# Mutations in an antibody Fv designed against FliT

The target was the flagellar protein FliT from Paraburkholderia phymatum.

Target sequence: MANDALTRAYGLTKELESVALQGDWTRAASLVEACSPLFRQLAPEQSAEALDMIREIHRINASVMQRAHASRDELAARQNEAISKIEAARQYQITGIMSARSR

Starting Fv, numbered sequentially along each chain: VH: QVQLVQSGAEVKETGESLNISCKVSGNGLTGRGTSWVRQMPGNGLEWMGRINPRLGSINYRPSFQGHVTISADKSTSTAYLQWRSLKASDTAMYYCARLSGSIGGSNEPDDYATIWGQGTMVTVSS VL: EIVMTQSPLTLPVTPGAPASISCRSSQSDSNSFGYLLFDWYLQKPGQSPQLLIYLVSNRASGVPDRFSGSGSGTDFTLKISRVEAEDVGVYYCMQDVYGEDFGQGTRLEIK

The predicted pose of the binder on its target:
Amino acid sequence: MANDALTRAYGLTKELESVALQGDWTRAASLVEACSPLFRQLAPEQSAEALDMIREIHRINASVMQRAHASRDELAARQNEAISKIEAARQYQITGIMSARSR
Amino acid sequence: QVQLVQSGAEVKETGESLNISCKVSGNGLTGRGTSWVRQMPGNGLEWMGRINPRLGSINYRPSFQGHVTISADKSTSTAYLQWRSLKASDTAMYYCARLSGSIGGSNEPDDYATIWGQGTMVTVSS
Amino acid sequence: EIVMTQSPLTLPVTPGAPASISCRSSQSDSNSFGYLLFDWYLQKPGQSPQLLIYLVSNRASGVPDRFSGSGSGTDFTLKISRVEAEDVGVYYCMQDVYGEDFGQGTRLEIK
């Protein structure tokens, strides 16, 4: 049984895994969007071999999503740390200015 | 008539390496994924991971990632479970299996067959 | 990733009486593109596990019709209409979405 939509979706999913490892999230998003219509073509009846492929696609998609969240969280943590240091420095400067004025 | 035939029982010490095997007999090709399942003494079944040589995929339950290596040899239709350094907690029965049949499809035995190997008992002493 | 919780964990049954085993998954399998890969396995003493029910409700070859499975979403049930001595063993549910996640097992005993 030819399952051309599934085979194409799998190929795109393997590419998605690769670009996610490289951190290319714009390309990753495009690949996810290209897969969507292919999944809508899948028949409700599937061979065991097709189900193995579908399960692998699911696993890769979950792994990519987890990586995306981790990458975003790392960036946000760095930004928050930088903002905290800037605010502490600004507050220290303001305190110093006010102390000088009251003298 | 597809069978999964596993290698024999092993008695090992901590720190030793081990490679156990699961051979698919008959004409049941390795187009299907083969899973490894651990059963510690007195405990339930734990999925360890799956390999599908046709897809070129190897999937691990996270708790086993890095502790074991799953591989296969297409030419011999054999899957392997390998430890580089055994721990006492690796004492268990290990099954290979083809799990989950097809949905609404073929009645061919290979498509619908959920098949378990006979198990390989591994005993690791400290 | 998916936790399968069975109840009860031990099920003593009088011969001829009905039995019921519950399995709850921590996550619906709606992300499996509608493919509900849910099985029940029986492990008799000293044996490898064997398939009992596949795709929620289909009996495997050779399984008596006193076994039935049902469920949807996160809640699944295995029923035995009349328990016999040969039914002794440990019953496992399994859901295959991102990996093959087994329940903890239900040990069925004849009392």
């Amino acid at each position: 049984m030819a399952n051309d939509a599934l085979t194409r979706a799998y190929g795109l999913t393997k590419e998605l895994e690769s670009v996610a490892l490289q951190g290319d999230w714009t390309r990753a998003a495009s690949l996810v969007e290209a897969c969507s219509p292919l999944f809508r073509q899948l028949a409700p009846e599937q061979s065991a071999e097709a189900l193995d492929m579908i399960r692998e696609i699911h696993r890769i998609n979950a792994s990519v999503m987890q990586r995306a969240h981790a990458s975003r969280d790392e960036l946000a943590a760095r930004q928050n740390e930088a903002i905290s240091k800037i605010e502490a420095a600004r507050q220290y400067q303001i305190t110093g200015i006010m102390s000088a004025r009251s003298r | 008539q597809v069978q999964l035939v596993q290698s024999g029982a092993e008695v090992k010490e901590t720190g030793e390496s081990l490679n156990i095997s699961c051979k698919v007999s008959g004409n049941g090709l390795t187009g299907r994924g083969t899973s490894w399942v651990r059963q510690m003494p007195g405990n339930g079944l734990e999925w360890m991971g799956r390999i599908n040589p046709r897809l070129g995929s190897i999937n691990y339950r996270p708790s086993f990632q890095g502790h074991v290596t799953i591989s296969a040899d297409k030419s011999t239709s054999t899957a392997y479970l390998q430890w580089r350094s055994l721990k006492a907690s690796d004492t268990a029965m290990y099954y290979c299996a083809r799990l989950s049949g097809s949905i609404g499809g073929s009645n061919e035995p290979d498509d619908y067959a959920t098949i378990w190997g006979q198990g390989t008992m591994v005993t690791v002493s400290s | 990733e998916i936790v399968m919780t069975q109840s009860p964990l031990t099920l003593p049954v009088t011969p001829g009486a009905p039995a019921s085993i519950s399995c709850r998954s921590s996550q619906s399998d709606s992300n499996s593109f509608g493919y509900l890969l849910f099985d029940w396995y029986l492990q008799k003493p000293g044996q490898s596990p064997q398939l009992l029910i596949y795709l929620v409700s289909n009996r495997a070859s050779g399984v008596p019709d006193r076994f039935s499975g049902s469920g949807s979403g996160t809640d699944f049930t295995l029923k035995i209409s009349r328990v016999e001595a040969e039914d002794v063993g440990v019953y496992y549910c399994m859901q295959d979405v991102y990996g093959e996640d087994f329940g903890q097992g239900t040990r069925l005993e004849i009392k």

All structures and effects on binding were computational predictions, not measurements.

## Round 1: heavy-chain G33A, light-chain Y98V

The heavy-chain Gly33 backbone hydrogen-bonded to target Asp52, and light-chain Tyr98 lay against target His58 and Ala62. The G33A/Y98V form was predicted to outperform the starting Fv and became the parent sequence. Ala33 kept the bond and added packing against Asp52, while Val98 retained only Ala62. The added methyl may have helped, but neither mutation was tested alone.

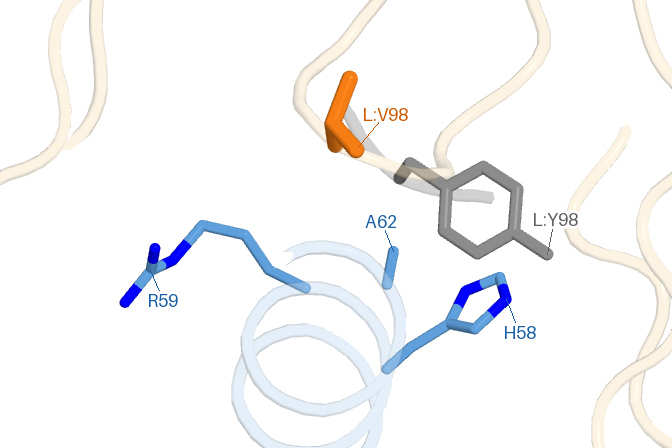
Light-chain Y98V, with the old side chain gray, the new one orange and target His58, Arg59 and Ala62 blue. Dashes in these pictures mark polar contacts in a single prediction; the text follows the consensus of the predictions, so the two can differ.

## Round 2: light-chain Y35N

This round examined Y35N, at a tyrosine that touched target Ile54 and hydrogen-bonded to the target Ala43 backbone. Predicted binding was diminished. Asn35 made no lasting contact, probably because it was too short to reach either partner.

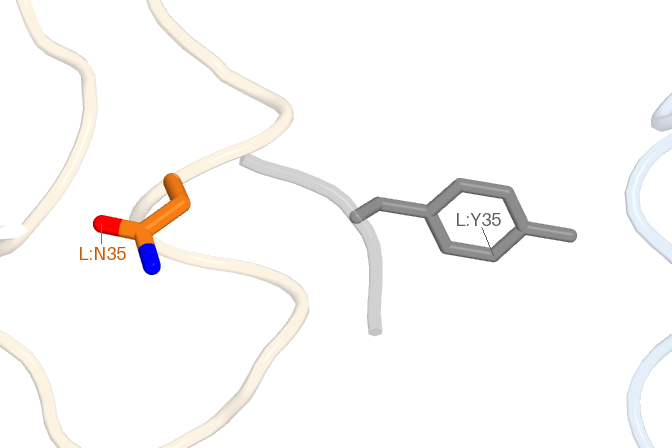
Light-chain Y35N, with the old binder overlaid on the new pose.

## Round 3: heavy-chain L55V, light-chain F33V/D96Q

Heavy-chain Leu55 contacted target Tyr10, Met53 and Glu56. Light-chain Phe33 covered target Phe39, Ile54, Ile57 and His58, and Asp96 formed a salt bridge with target Arg55. When all three mutations were introduced, predicted binding was greatly weakened. The complex could not be modelled reliably, leaving the new contacts and the cause unknown.

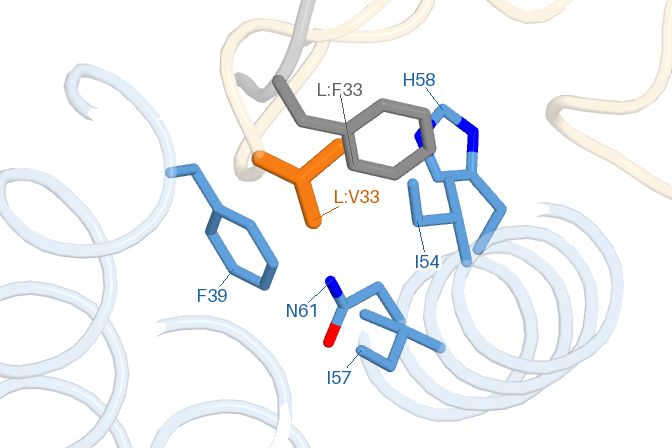
Light-chain F33V with target Phe39, Ile54, Ile57, His58 and Asn61.

## Round 4: heavy-chain N59D, light-chain F33M

Heavy-chain Asn59 hydrogen-bonded to target Glu56 and Arg59, and light-chain Phe33 occupied the hydrophobic patch around target Phe39. Owing to N59D/F33M, the modelled complex weakened. Asp59 formed a salt bridge with Arg59 but sat near the like-charged Glu56, while Met33 exchanged target His58 for Leu42. A neutral amide may better suit a site between opposite charges, although the mutations were not separated.

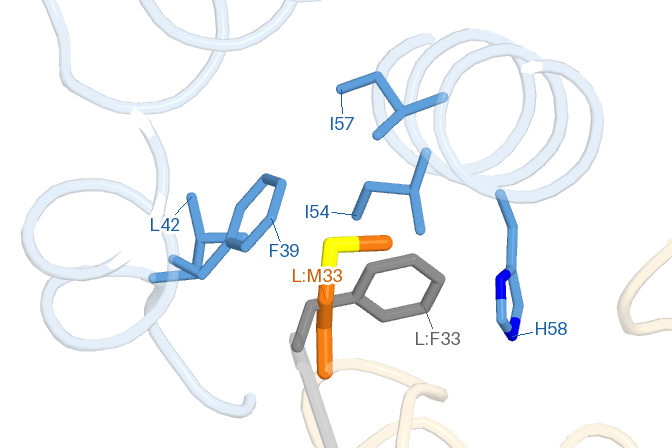
Light-chain F33M with target Phe39, Leu42, Ile54, Ile57 and His58.

## Round 5: light-chain D29V

Light-chain Asp29 hydrogen-bonded to target His58. The D29V variant was expected to bind more weakly than the parent sequence. Val29 found no stable partner, and light-chain Leu37 lost contact with target Arg55. The likely cost was the hydrogen bond, which a valine side chain cannot make.

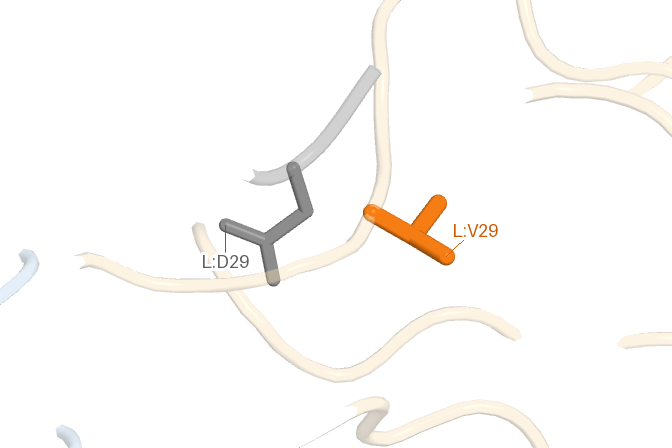
Light-chain D29V, with the old binder overlaid on the new pose.

## Round 6: heavy-chain Y112K, light-chain F33L

Heavy-chain Tyr112 rested against target Ala48, and light-chain Phe33 against the hydrophobic patch. Y112K/F33L appeared to have little effect on predicted binding and was not kept. Lys112 disengaged, and Leu33 retained only target Phe39. These losses did not explain the even outcome, which could have concealed opposing effects.

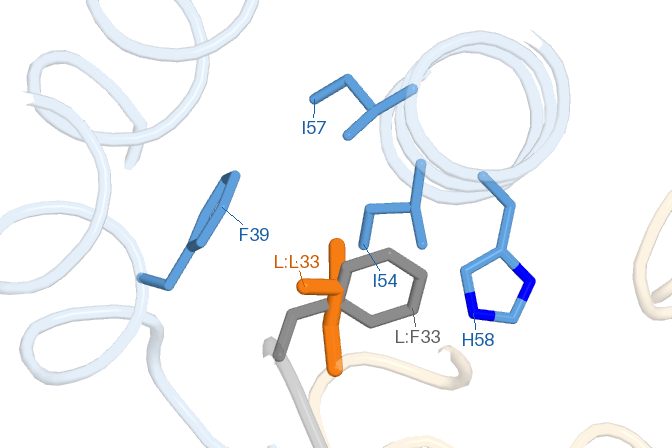
Light-chain F33L with target Phe39, Ile54, Ile57 and His58.

## Round 7: heavy-chain E108Y, light-chain S32L/V98Q

Heavy-chain Glu108 had no consistent contact, light-chain Ser32 grazed target Phe39, and Val98 touched target Ala62. The E108Y/S32L/V98Q form was predicted to perform better than the parent sequence and replaced it. Tyr108 lay along target Glu45, Gln46 and Ser47, Leu32 brushed target Phe39 and Asn61, and Gln98 added a hydrogen bond to target Gln66. Extra packing and the removal of an acid near Glu45 may have contributed, but no single mutation could be credited.

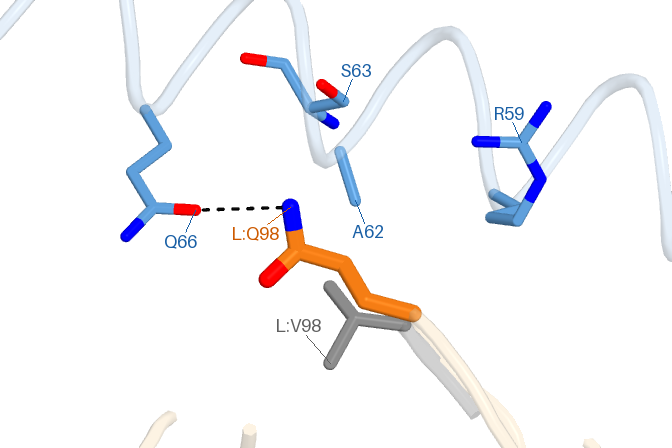
Light-chain V98Q with target Arg59, Ala62, Ser63 and Gln66.

## Round 8: heavy-chain I103F

I103F was examined at an isoleucine that contacted target Glu45 and Leu51 and shared a backbone hydrogen bond with target Gln46. Predicted binding was essentially unaffected, and Ile103 stayed. Phe103 touched target Pro44, Glu45, Gln46 and Leu51, but Gln46 lost its bonds to this backbone and to light-chain Tyr35. Broader packing plausibly offset the lost hydrogen bonds.

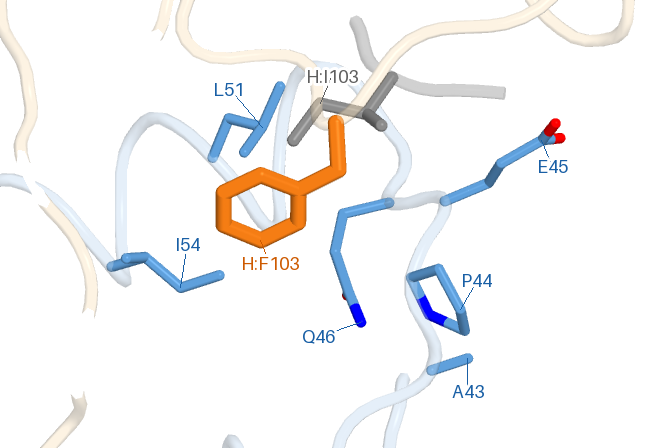
Heavy-chain I103F with target Ala43, Pro44, Glu45, Gln46, Leu51 and Ile54.

## Round 9: heavy-chain L55R

Heavy-chain Leu55 sat against target Tyr10, Met53 and Glu56. When L55R was introduced, computed binding was weakened. The arginine kept Tyr10 and Met53 but formed no salt bridge with Glu56, whose hydrogen bond moved from heavy-chain Asn59 to Ser57. This partly hydrophobic site probably suited a compact, uncharged side chain better.

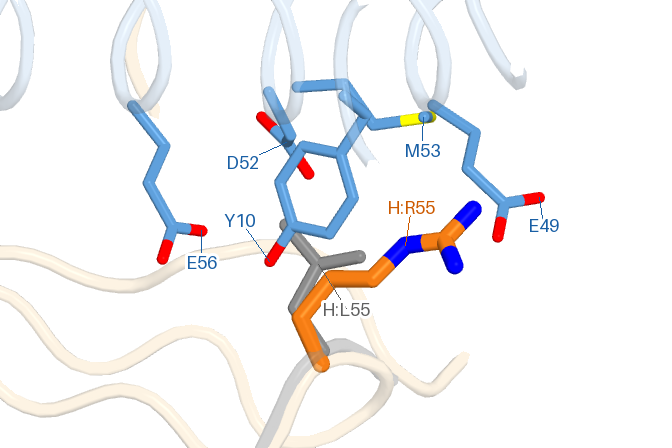
Heavy-chain L55R with target Tyr10, Glu49, Asp52, Met53 and Glu56.

## Round 10: heavy-chain D110A

Heavy-chain Asp110 only skimmed target Ala48. Owing to D110A, the modelled complex strengthened, and the mutation was carried forward. Ala110 made no persistent contact, but among several shifts elsewhere, heavy-chain Arg50 gained a salt bridge with target Glu56. The benefit was presumably indirect, perhaps from removing negative charge near an acidic stretch of the target.

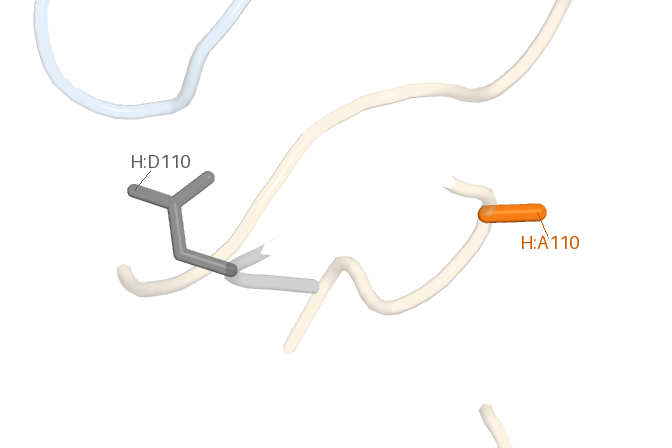
Heavy-chain D110A, with the old binder overlaid on the new pose.

## Round 11: heavy-chain I103L/S106V, light-chain F33G

Heavy-chain Ile103 engaged target Gln46 and Leu51, Ser106 grazed target Glu45, and light-chain Phe33 covered target Phe39, Ile54 and Ile57. The I103L/S106V/F33G variant was expected to bind more weakly than the parent sequence. Neither new heavy-chain residue held a contact, Gly33 scarcely reached Phe39, and heavy-chain Gly101 lost its backbone bond to target Ala48. Both the uncovered patch and a loosened CDR-H3 may have contributed.

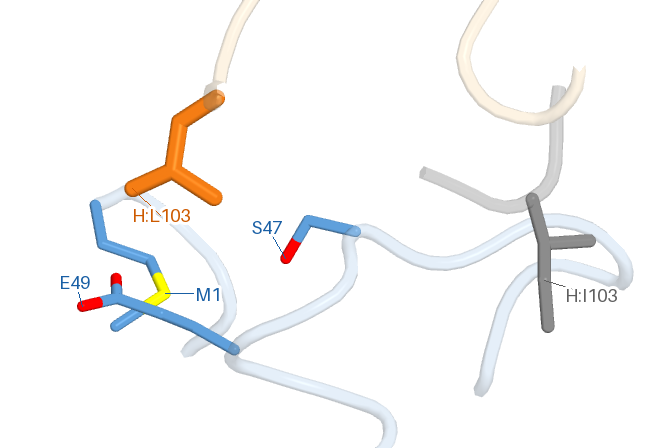
Heavy-chain I103L with target Met1, Ser47 and Glu49, the old binder overlaid on the new pose.

## Round 12: light-chain F33L

Light-chain Phe33, still against target Phe39, Ile54 and Ile57, was now mutated alone. F33L appeared to improve predicted binding and joined the parent sequence. Leu33 kept those partners and added target Leu42, which light-chain Tyr35 also reached. In this background, branched leucine probably fitted the patch better than a flat ring.

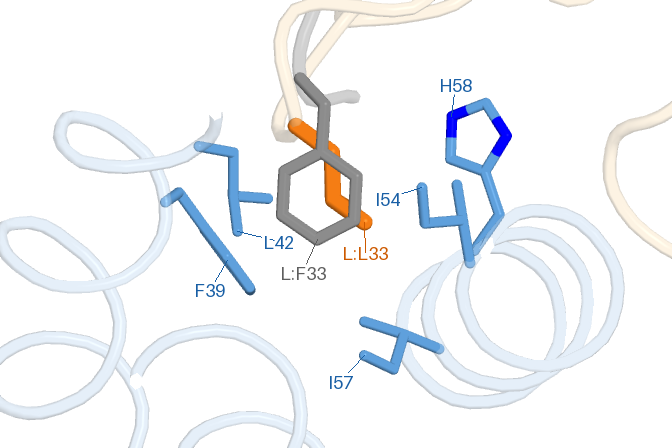
Light-chain F33L with target Phe39, Leu42, Ile54, Ile57 and His58.

## Round 13: light-chain Q98Y

Light-chain Gln98 touched target Ala62 and hydrogen-bonded to target Gln66. The Q98Y form was predicted to perform on a par with the parent sequence, which was retained. Tyr98 spread over target Ala62, Ser63 and Gln66, perhaps compensating for the loss of both the hydrogen bond and the salt bridge from light-chain Asp96 to target Arg55.

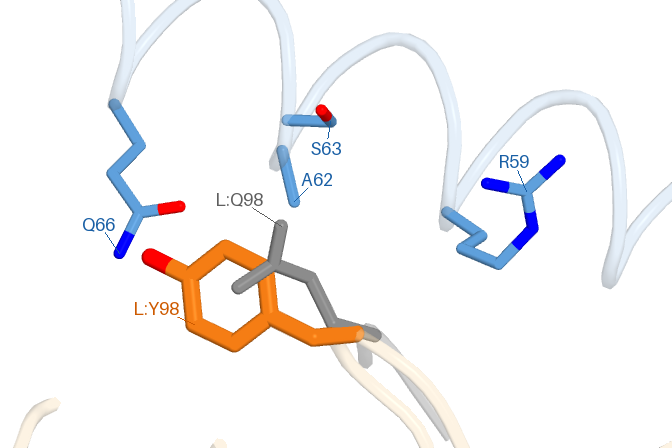
Light-chain Q98Y with target Arg59, Ala62, Ser63 and Gln66.

## Round 14: heavy-chain Y112Q

This round examined Y112Q, at a tyrosine that now leaned on target Leu51. Modelled binding was diminished. Gln112 had no stable contact, suggesting that the ring supplied a nonpolar surface that flexible, polar side chains, including the earlier lysine, could not.

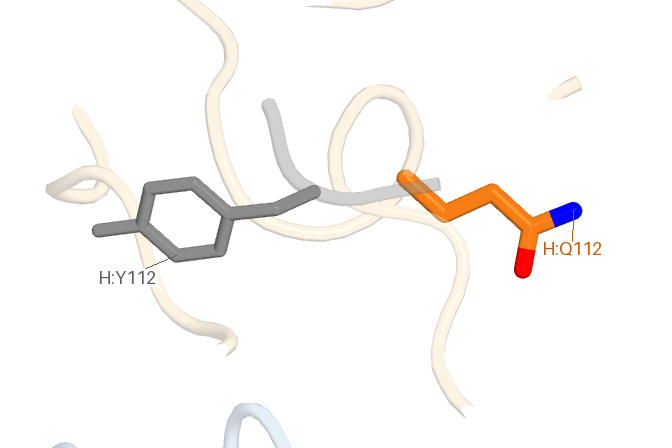
Heavy-chain Y112Q, with the old binder overlaid on the new pose.

## Round 15: heavy-chain I103A, light-chain V97P

Heavy-chain Ile103 contacted target Glu45, Gln46 and Leu51, while light-chain Val97 lightly touched target His58, Arg59 and Ala62. When I103A/V97P was introduced, predicted binding was severely weakened. Ala103 kept only the backbone bond to Gln46, and Pro97 made the same marginal contacts as valine. Lost isoleucine packing was a plausible cause, though proline may also have strained CDR-L3.

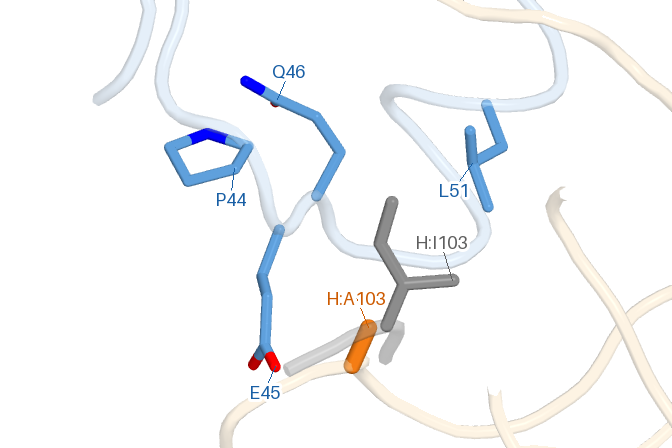
Heavy-chain I103A with target Pro44, Glu45, Gln46 and Leu51.

## Round 16: heavy-chain S102V, light-chain D29G/V97Y

Heavy-chain Ser102 skimmed target Gln46, Ser47 and Ala48. Light-chain Asp29 hydrogen-bonded to target His58, and Val97 grazed target His58, Arg59 and Ala62. Owing to S102V/D29G/V97Y, the modelled complex weakened. Val102 met target Glu45 and Tyr97 settled against His58 and Ala62, but Gly29 lacked the hydrogen bond. That loss, also seen with D29V, may have outweighed the new packing.

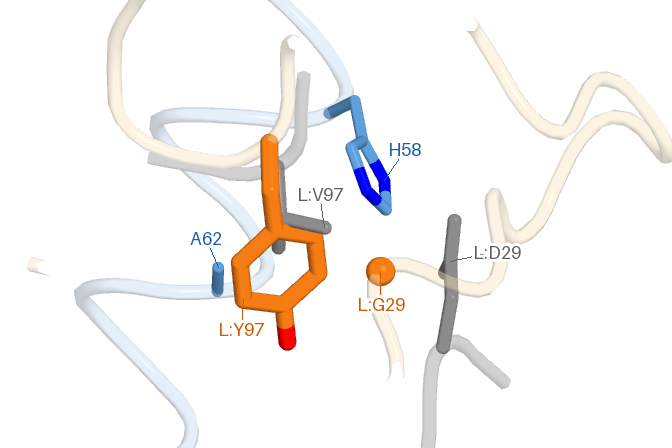
Light-chain D29G/V97Y with target His58 and Ala62.

## Round 17: heavy-chain L99R, light-chain E100L

Heavy-chain Leu99 lay against target Ala48 and Arg55, and light-chain Glu100 formed a salt bridge with that arginine. The L99R/E100L variant was expected to show weaker binding than the parent sequence. Arg99 brought a positive charge close to Arg55, Leu100 disengaged, and heavy-chain Ala33 lost its hold on target Asp52. Exchanging attraction for repulsion was the likely reason.

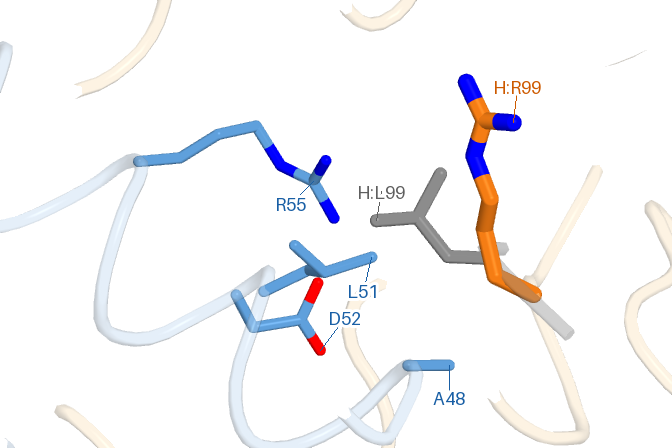
Heavy-chain L99R with target Ala48, Leu51, Asp52 and Arg55.

## Round 18: heavy-chain R54Y, light-chain Y35N

Heavy-chain Arg54 formed a salt bridge with target Glu49. Light-chain Tyr35 touched target Leu42 and Ile54 and hydrogen-bonded to target Ala43 and Gln46. R54Y/Y35N appeared to impair predicted binding sharply. Neither new residue maintained a contact, although heavy-chain Arg32 took over Glu49. The drop exceeded that for Y35N alone, suggesting a role for Arg54, but the parent sequence had also changed.

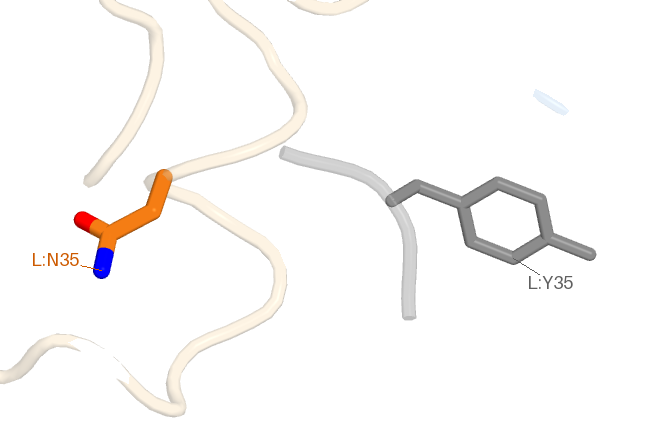
Light-chain Y35N, with the old binder overlaid on the new pose.

## Final design

The best design, from round 12, carried heavy-chain G33A/E108Y/D110A and light-chain S32L/F33L/Y98Q. It was predicted to bind far better than the starting Fv, with a confidently modelled interface.

Final sequence: VH: QVQLVQSGAEVKETGESLNISCKVSGNGLTGRATSWVRQMPGNGLEWMGRINPRLGSINYRPSFQGHVTISADKSTSTAYLQWRSLKASDTAMYYCARLSGSIGGSNYPADYATIWGQGTMVTVSS VL: EIVMTQSPLTLPVTPGAPASISCRSSQSDSNLLGYLLFDWYLQKPGQSPQLLIYLVSNRASGVPDRFSGSGSGTDFTLKISRVEAEDVGVYYCMQDVQGEDFGQGTRLEIK

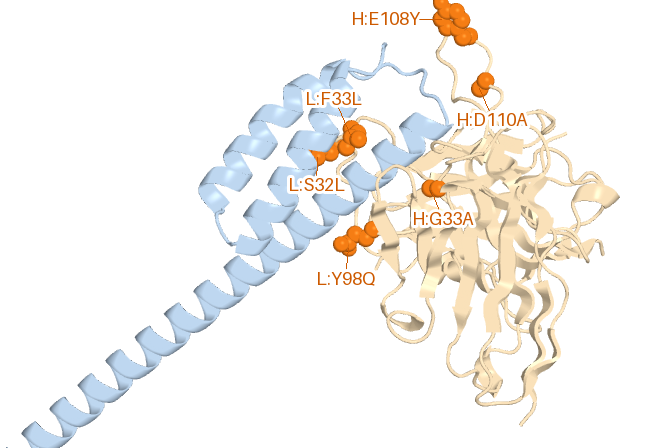
The final complex, with the target pale blue, the binder pale orange and the mutated side chains as orange spheres.

## What the predictions favored

The predictions favored well-fitted nonpolar side chains: light-chain Leu33 on target Phe39, Leu42, Ile54 and Ile57, heavy-chain Leu55 on target Tyr10 and Met53, and heavy-chain Ile103 and Tyr112 on target Leu51. Light-chain Tyr35 combined packing with hydrogen bonds to the target loop. Phenylalanine was tolerated at heavy-chain 103, as was tyrosine at light-chain 98, and alanine was preferred to aspartate at heavy-chain 110.

Among polar contacts, the clearest preference was for light-chain Asp29 beside target His58. Combined mutations gave less certain support to light-chain Asp96 and Glu100 around target Arg55, heavy-chain Arg54 opposite target Glu49, and neutral heavy-chain Asn59 between target Glu56 and Arg59. The predictions argued against drastically shortening the packing residues, placing charge at heavy-chain 55, and bringing like charges near target Arg55 or Glu56.